The starting design was a 66-residue helical minibinder, modelled against a DUF4373 domain-containing protein from Bacteroidales.

Target sequence: MARPKKLALESFPFSVEFFSDEKVIGIDGEFGSKGVLAMVLLMCAIYRSNGYFMHWNAQACVELSGETASISPELLNAVVLRLVKRGFFDRGLFNTAHVLTSKAIQRRYFAAVRRRASWHNALYVFPDVLADDARPKVTMFASD

Starting binder sequence: MLSPEKEARLRREARNMIDTVEIFRKARGREASDDIFRDLREYMGLFDLSPDLARFIEEAARERFQ

In silico complex, binder last:
Amino acid sequence: MARPKKLALESFPFSVEFFSDEKVIGIDGEFGSKGVLAMVLLMCAIYRSNGYFMHWNAQACVELSGETASISPELLNAVVLRLVKRGFFDRGLFNTAHVLTSKAIQRRYFAAVRRRASWHNALYVFPDVLADDARPKVTMFASD
Amino acid sequence: MLSPEKEARLRREARNMIDTVEIFRKARGREASDDIFRDLREYMGLFDLSPDLARFIEEAARERFQ
């Protein structure tokens, strides 16, 4: 499980507009309320692990679906694939590296960690997210 | 200053940065781009890299792409 000085977050802002989002409405229409629960489960899993991404495979799917009795691994994976297709997760990184992330997830993450003294990890970070942020250059502390 | 453990970590981070640049080029449809070193330098410019890490990135890139 994530430690305080790793990339993980203990909490993240949840938008009051979540249920009005077209992607959420689409998931609700296709998979019902279990699909929407799966979206929340996925967001929690991403932010509490690597903070702005997670690797997706059969083991991750089984482990995450096991956190609730109401979502089968098959349903969870189907929701992930739909979210990739609809652009909730970046399709390129998913297809190339089996990574769940997006510019929106990363923007939210980096806004949340802005006050930390340092972080170091360039893995899968979108240039647009860093370039559009008016903050100083990200510091990589490789020697601690 | 640069223990074997710290050097291994820096070389892993160098590989991660190069892998990320390659993945973005492939994923964003920049197949057969003619200047991966320019793309790598541009990406590196978004970070405040230590001299050791910058050197390891350049070494790893030369080994991989030459």

The binder's first helix lay across target residues Gly92, Leu93 and Thr96 and the loop from Leu123 to Phe126. Its second helix met Pro127 and Leu130, while the following loop and third helix reached the target's C-terminal tail around Met140. All structures and binding outcomes described here were computed, not measured. Each design was made from, and compared with, the best so far, called the working design.

The first design combined T20I and D48N. Binder Thr20 had rested against target Tyr124 and hydrogen-bonded to its backbone, while binder Asp48 had formed a backbone-to-backbone hydrogen bond with Val138. Predicted affinity was much lower, and the binder could not be placed reliably. Isoleucine lacks threonine's hydroxyl, a plausible cause, although D48N may have contributed.

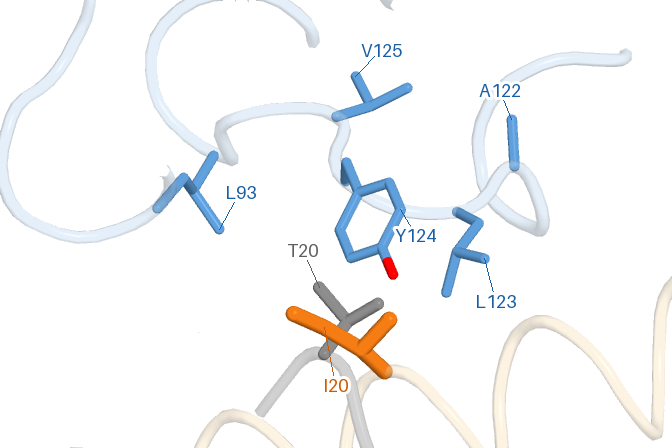
T20I near target Leu93 and Ala122 to Val125, with the old side chain gray, the new one orange and target residues blue. The close-ups each come from a single predicted structure, whose polar contacts are dashed; the discussion ignores those that don't recur across predictions.

Next, T20E altered the same Tyr124 contact, and R28N replaced a binder arginine with no lasting partner on the target. This design ranked far lower and had no dependable pose. Glutamate may be too long, and too costly to bury, where a short polar side chain had approached the backbone.

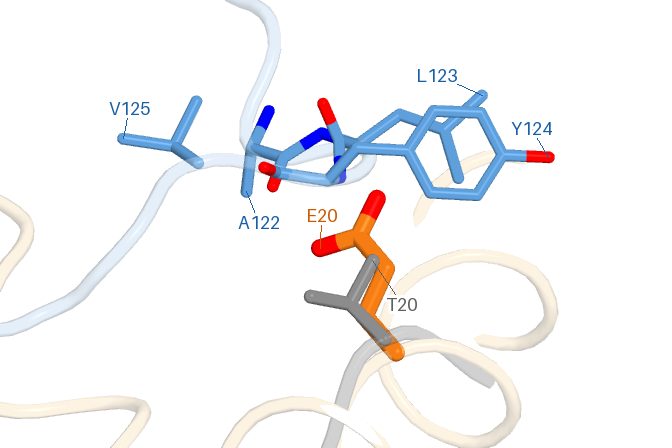
T20E overlaid on the earlier pose, beside target Ala122 to Val125.

I23W and F47M changed two hydrophobic binder residues: Ile23 had touched target Thr96 and Tyr124, and Phe47 had lain against Ala122, Leu130, Val138 and Met140. The predicted effect was negative, with the placement uncertain. Tryptophan might have crowded its site, or flexible methionine might have filled the space less well than a ring.

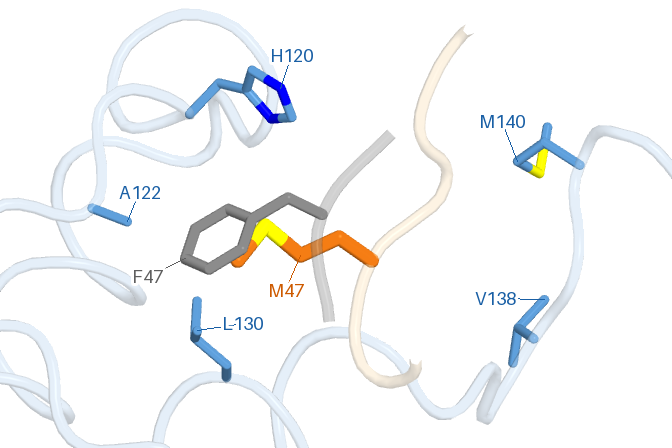
F47M among target His120, Ala122, Leu130, Val138 and Met140.

R9E was paired with F24W. Binder Arg9 had only grazed target Ala142, whereas Phe24 had nestled among Leu93, Tyr124, Val125, Phe126 and Pro127. The result was a poorer predicted binder without a well-defined pose. The larger indole may have fitted this patch badly, though the charge reversal was not tested separately.

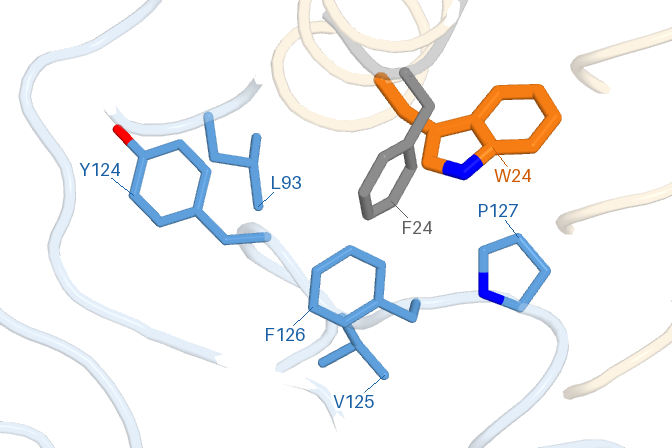
F24W with target Leu93 and Tyr124 to Pro127.

R28Y and D48I replaced the binder's unengaged Arg28 and the aspartate whose backbone met target Val138. The design ranked lower, and its position on the target was unresolved. A backbone bond can survive a side-chain replacement, so any harm from isoleucine may have come through the shape of the binder's loop.

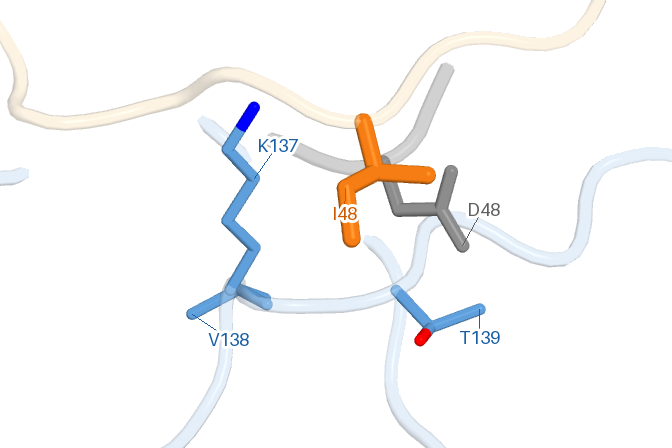
D48I overlaid on the earlier pose, beside target Lys137, Val138 and Thr139.

F24K, made alone, put lysine in place of the binder ring lying between target Leu93 and Pro127. Predicted affinity was far lower, and no trustworthy pose emerged. The replacement presumably both removed hydrophobic packing and brought a charge into nonpolar surroundings.

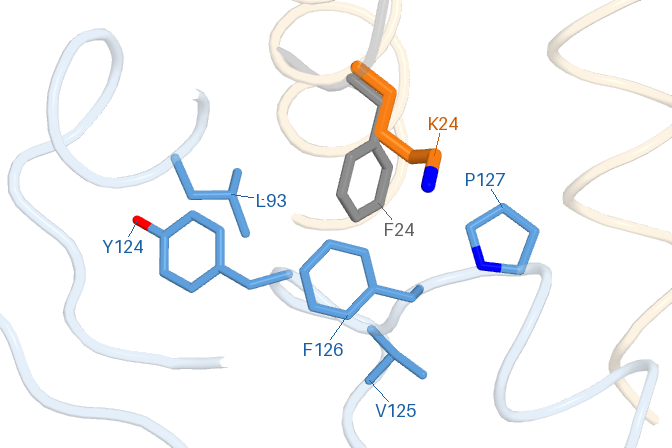
F24K overlaid on the earlier pose, near target Leu93 and Tyr124 to Pro127.

F24H exchanged the same phenylalanine for a smaller, more polar ring. The predicted effect was negative, though less so than with lysine, and the pose remained doubtful. Together, the replacements at binder position 24 suggested that a ring was not enough, and that phenylalanine's size and hydrophobicity both mattered.

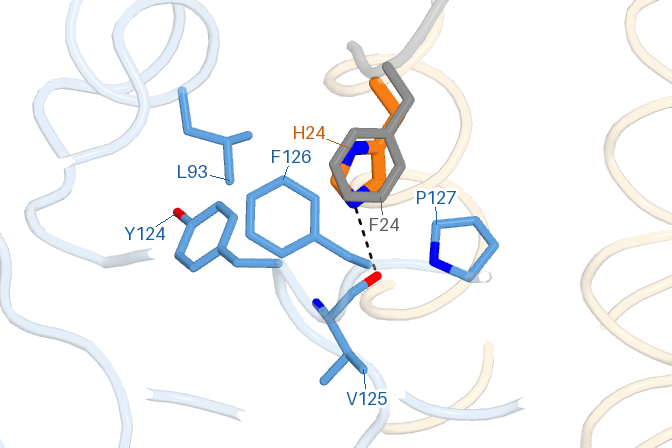
F24H with target Leu93 and Tyr124 to Pro127.

T20F and F47Y enlarged the binder's contact with target Tyr124 and added a hydroxyl to its ring beside Ala122 and Leu130. This was a much poorer predicted binder, with no settled placement. Every design lacking Thr20 had now ranked far lower, which pointed to its small size and hydrogen bond, although each had carried a second replacement.

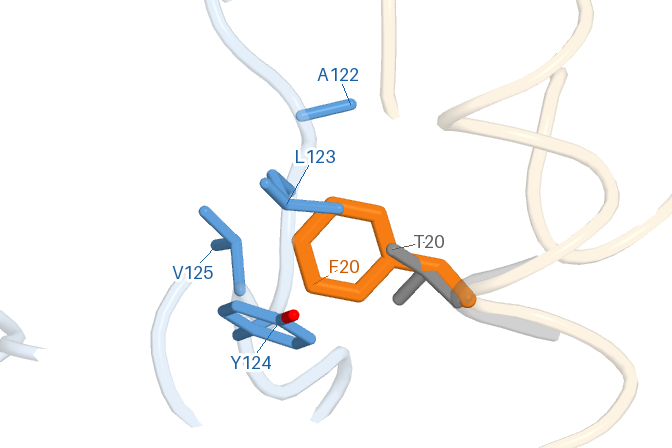
T20F overlaid on the earlier pose, beside target Ala122 to Val125.

L53E placed a charge in the binder's third helix, where leucine had touched target Met140. Predicted affinity was higher, and this became the working design. Glu53 lay against Phe141 instead, and binder Phe47 lost its contact with Met140. The tail seemed to have rearranged, but these contacts did not explain the gain.

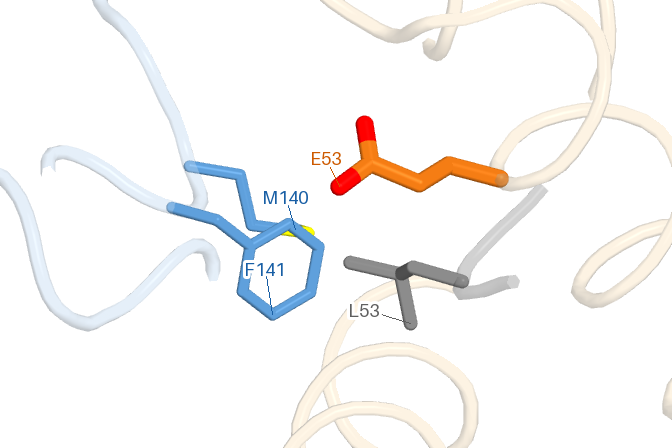
L53E beside target Met140 and Phe141.

I23V and R30L followed. In the working design, binder Ile23 touched target Leu93, Ala97 and Tyr124, while Arg30, in a loop, had no regular partner. The pair ranked higher and was carried forward. Val23 kept those contacts and added Thr96, whereas Leu30 stayed clear of the target. The smaller side chain may have let the helices sit more snugly, but its share of the gain was not isolated.

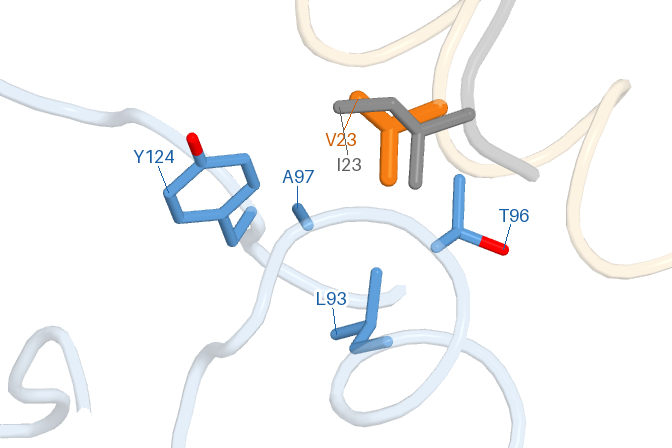
I23V among target Leu93, Thr96, Ala97 and Tyr124.

L46E was combined with D48Y. Binder Leu46 had covered target Pro127 and Leu130, and Asp48 now lay against Lys137, hydrogen-bonded to its backbone. The predicted effect was strongly negative. The binder shifted, Glu46 retained only Leu130, and Tyr48 touched Lys137 without the hydrogen bonds. Both the lost bonds and the charge on a hydrophobic surface could have been costly.

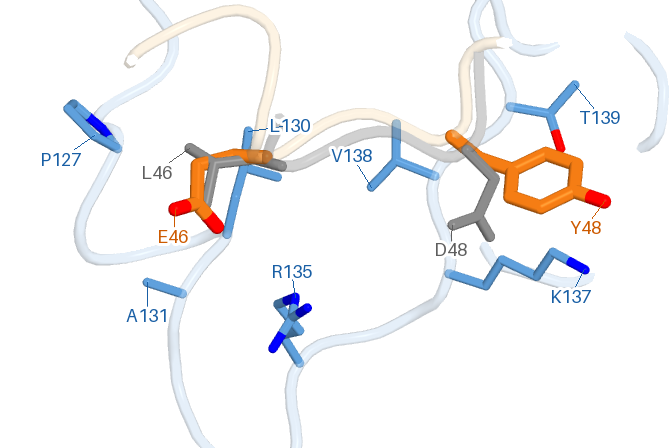
L46E and D48Y near target Pro127, Leu130, Ala131, Arg135 and Lys137 to Thr139.

M17E and E53Q altered the binder residues touching target Met140 and Phe141, respectively. The design ranked far lower and yielded no credible pose. Charging a hydrophobic contact at position 17 was a likely liability, although neutralizing Glu53 may also have mattered.

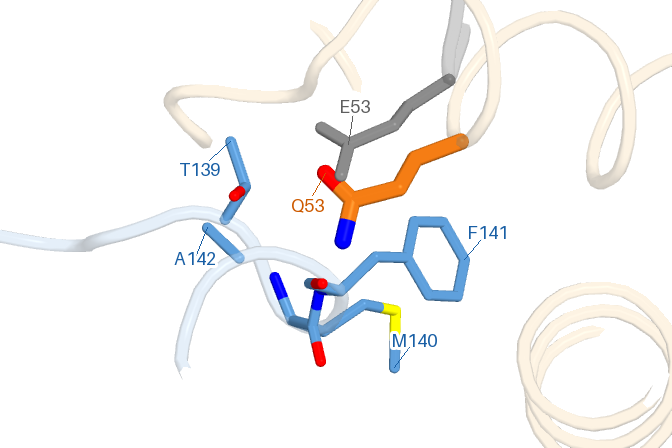
E53Q overlaid on the earlier pose, beside target Thr139 to Ala142.

L10H and L46P replaced two binder leucines, one against target Phe141 and the other against Pro127 and Leu130. Predicted affinity was lower. In a shifted pose, His10 met Trp119 and His120, binder Glu13 and Met17 also reached Trp119, and Phe47 gained Ser118. Pro46 kept only Leu130, and that loss, or proline's disturbance of the second helix, may have outweighed the new contacts.

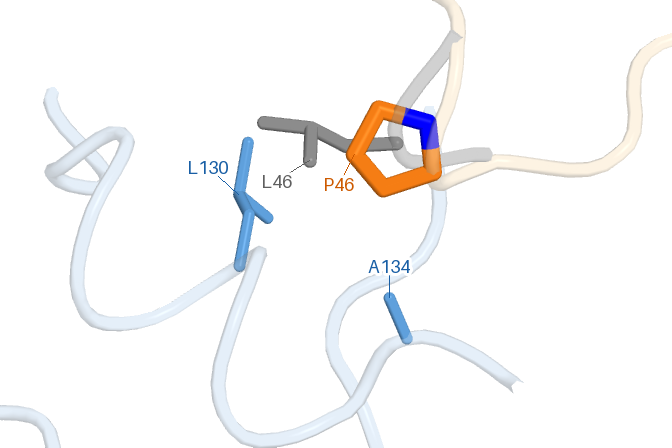
L46P near target Leu130 and Ala134, with the old binder overlaid on the new pose.

N16W and K26I changed first-helix binder residues that had touched target Leu123 and Thr96, respectively. The outcome was a far poorer predicted binder. Trp16 spread across His120, Asn121 and Leu123, Ile26 kept Thr96, and binder Tyr43 gained packing against Ala122, while Glu53 lost Phe141. The contacts offered no clear explanation, but a broader footprint had evidently not been enough.

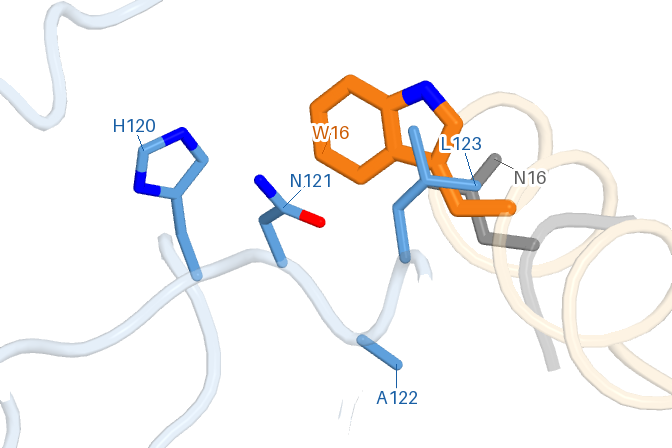
N16W beside target His120 to Leu123.

D48Y was then made alone, replacing the binder aspartate hydrogen-bonded to target Lys137. It ranked far lower, with the pose in doubt, so this replacement could do harm without L46E. Aspartate may have supported the loop's shape or complemented the nearby lysine's charge, roles that none of its substitutes would have fully reproduced.

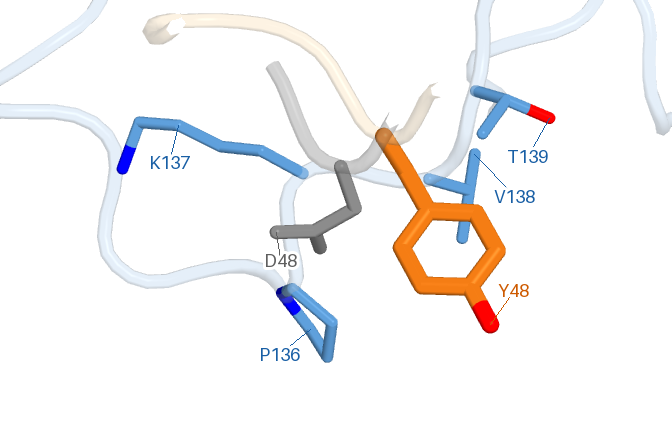
D48Y overlaid on the earlier pose, beside target Pro136 to Thr139.

R15A and E42A removed charged side chains from the binder's first and second helices, neither in sustained contact with the target. The predicted effect was positive, and this became the working design. The alanines did not engage the target either, but the pose shifted: binder Leu10, Glu13 and Met17 gained Trp119, and Glu53 left Phe141. The benefit was presumably indirect, perhaps through alanine's preference for helices, and could not be assigned to either replacement.

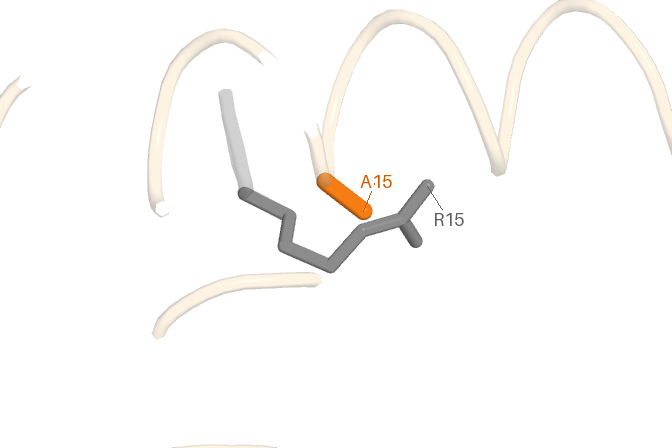
R15A, with no target residue close enough to be drawn.

A27G and D48F replaced binder Ala27, which sat against target Gly92, and Asp48, which by now only brushed Lys137. Predicted affinity was much lower. The binder moved, Gly27 merely skimmed Thr96, and Phe48 met Pro136. Binder Leu10 and Glu13 lost Trp119, and Glu13 lost a hydrogen bond to His120. Glycine may have loosened the helix, or the aromatic ring may have displaced the loop.

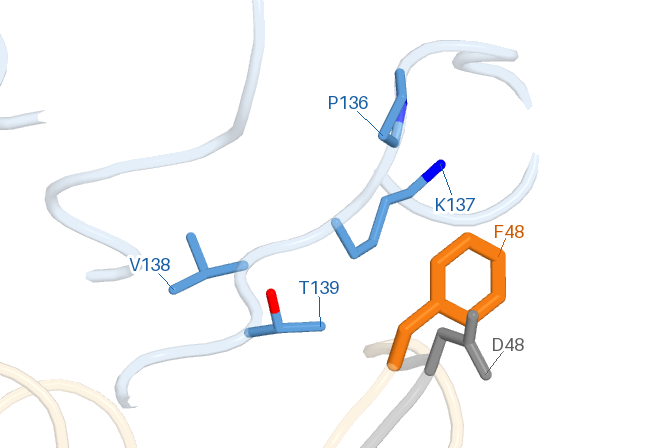
D48F beside target Pro136 to Thr139, with the old binder overlaid on the new pose.

V23L was paired with E53R. Binder Val23 had fitted against target Leu93 and Ala97, and Glu53 now lay against Trp119 and hydrogen-bonded to it. The design ranked far lower and could not be positioned with confidence. Arginine could not accept a hydrogen bond from the indole as glutamate could, and leucine may have suited the space at position 23 less well.

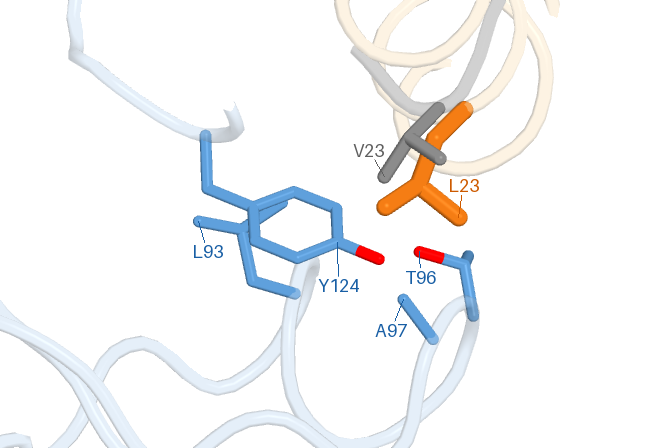
V23L overlaid on the earlier pose, among target Leu93, Thr96, Ala97 and Tyr124.

The best design overall therefore carried R15A, I23V, R30L, E42A and L53E. It ranked far higher than the start, and its interface was predicted with confidence.

Final binder sequence: MLSPEKEARLRREAANMIDTVEVFRKARGLEASDDIFRDLRAYMGLFDLSPDEARFIEEAARERFQ

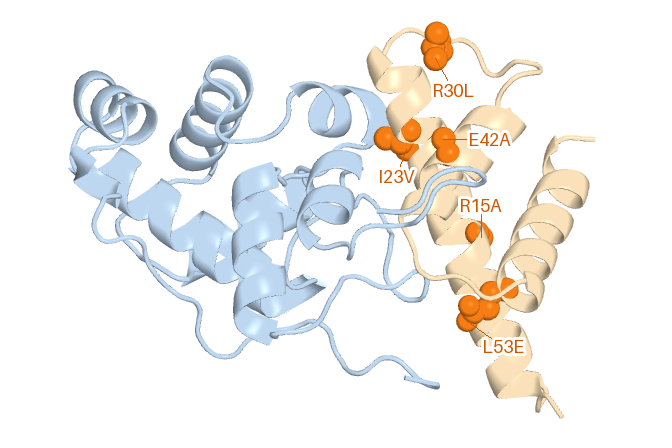
The final complex, with the target pale blue, the binder pale orange and side chains that differ from the start shown as orange spheres.

Taken together, the predictions favored a hydrophobic interface edged with hydrogen bonds to the target's backbone. The clearest preference was for binder Phe24 in the patch formed by target Leu93 and Tyr124 to Pro127. Paired replacements also supported a small hydroxyl-bearing residue at binder position 20 for Tyr124, compact nonpolar residues at 23 and 27 against the helix carrying Gly92 and Leu93, and Leu46 and Phe47 around Leu130. Binder Tyr43, never varied, hydrogen-bonded to the backbone of Ala122 and Val125. In the final pose, target Trp119 formed a second center, surrounded by binder Leu10, Glu13, Met17, Phe47, Leu49 and Ile57, with a hydrogen bond from its side chain plausibly explaining the suitability of Glu53.

The predictions also favored keeping Asp48 in the binder's loop, even where its direct contact was slight. They argued against polar or charged residues at position 24 and tyrosine at 48 and, less directly, against extra bulk at 16, 20 and 23, charge at 17 and 46, and proline or glycine replacements in the contacting helices.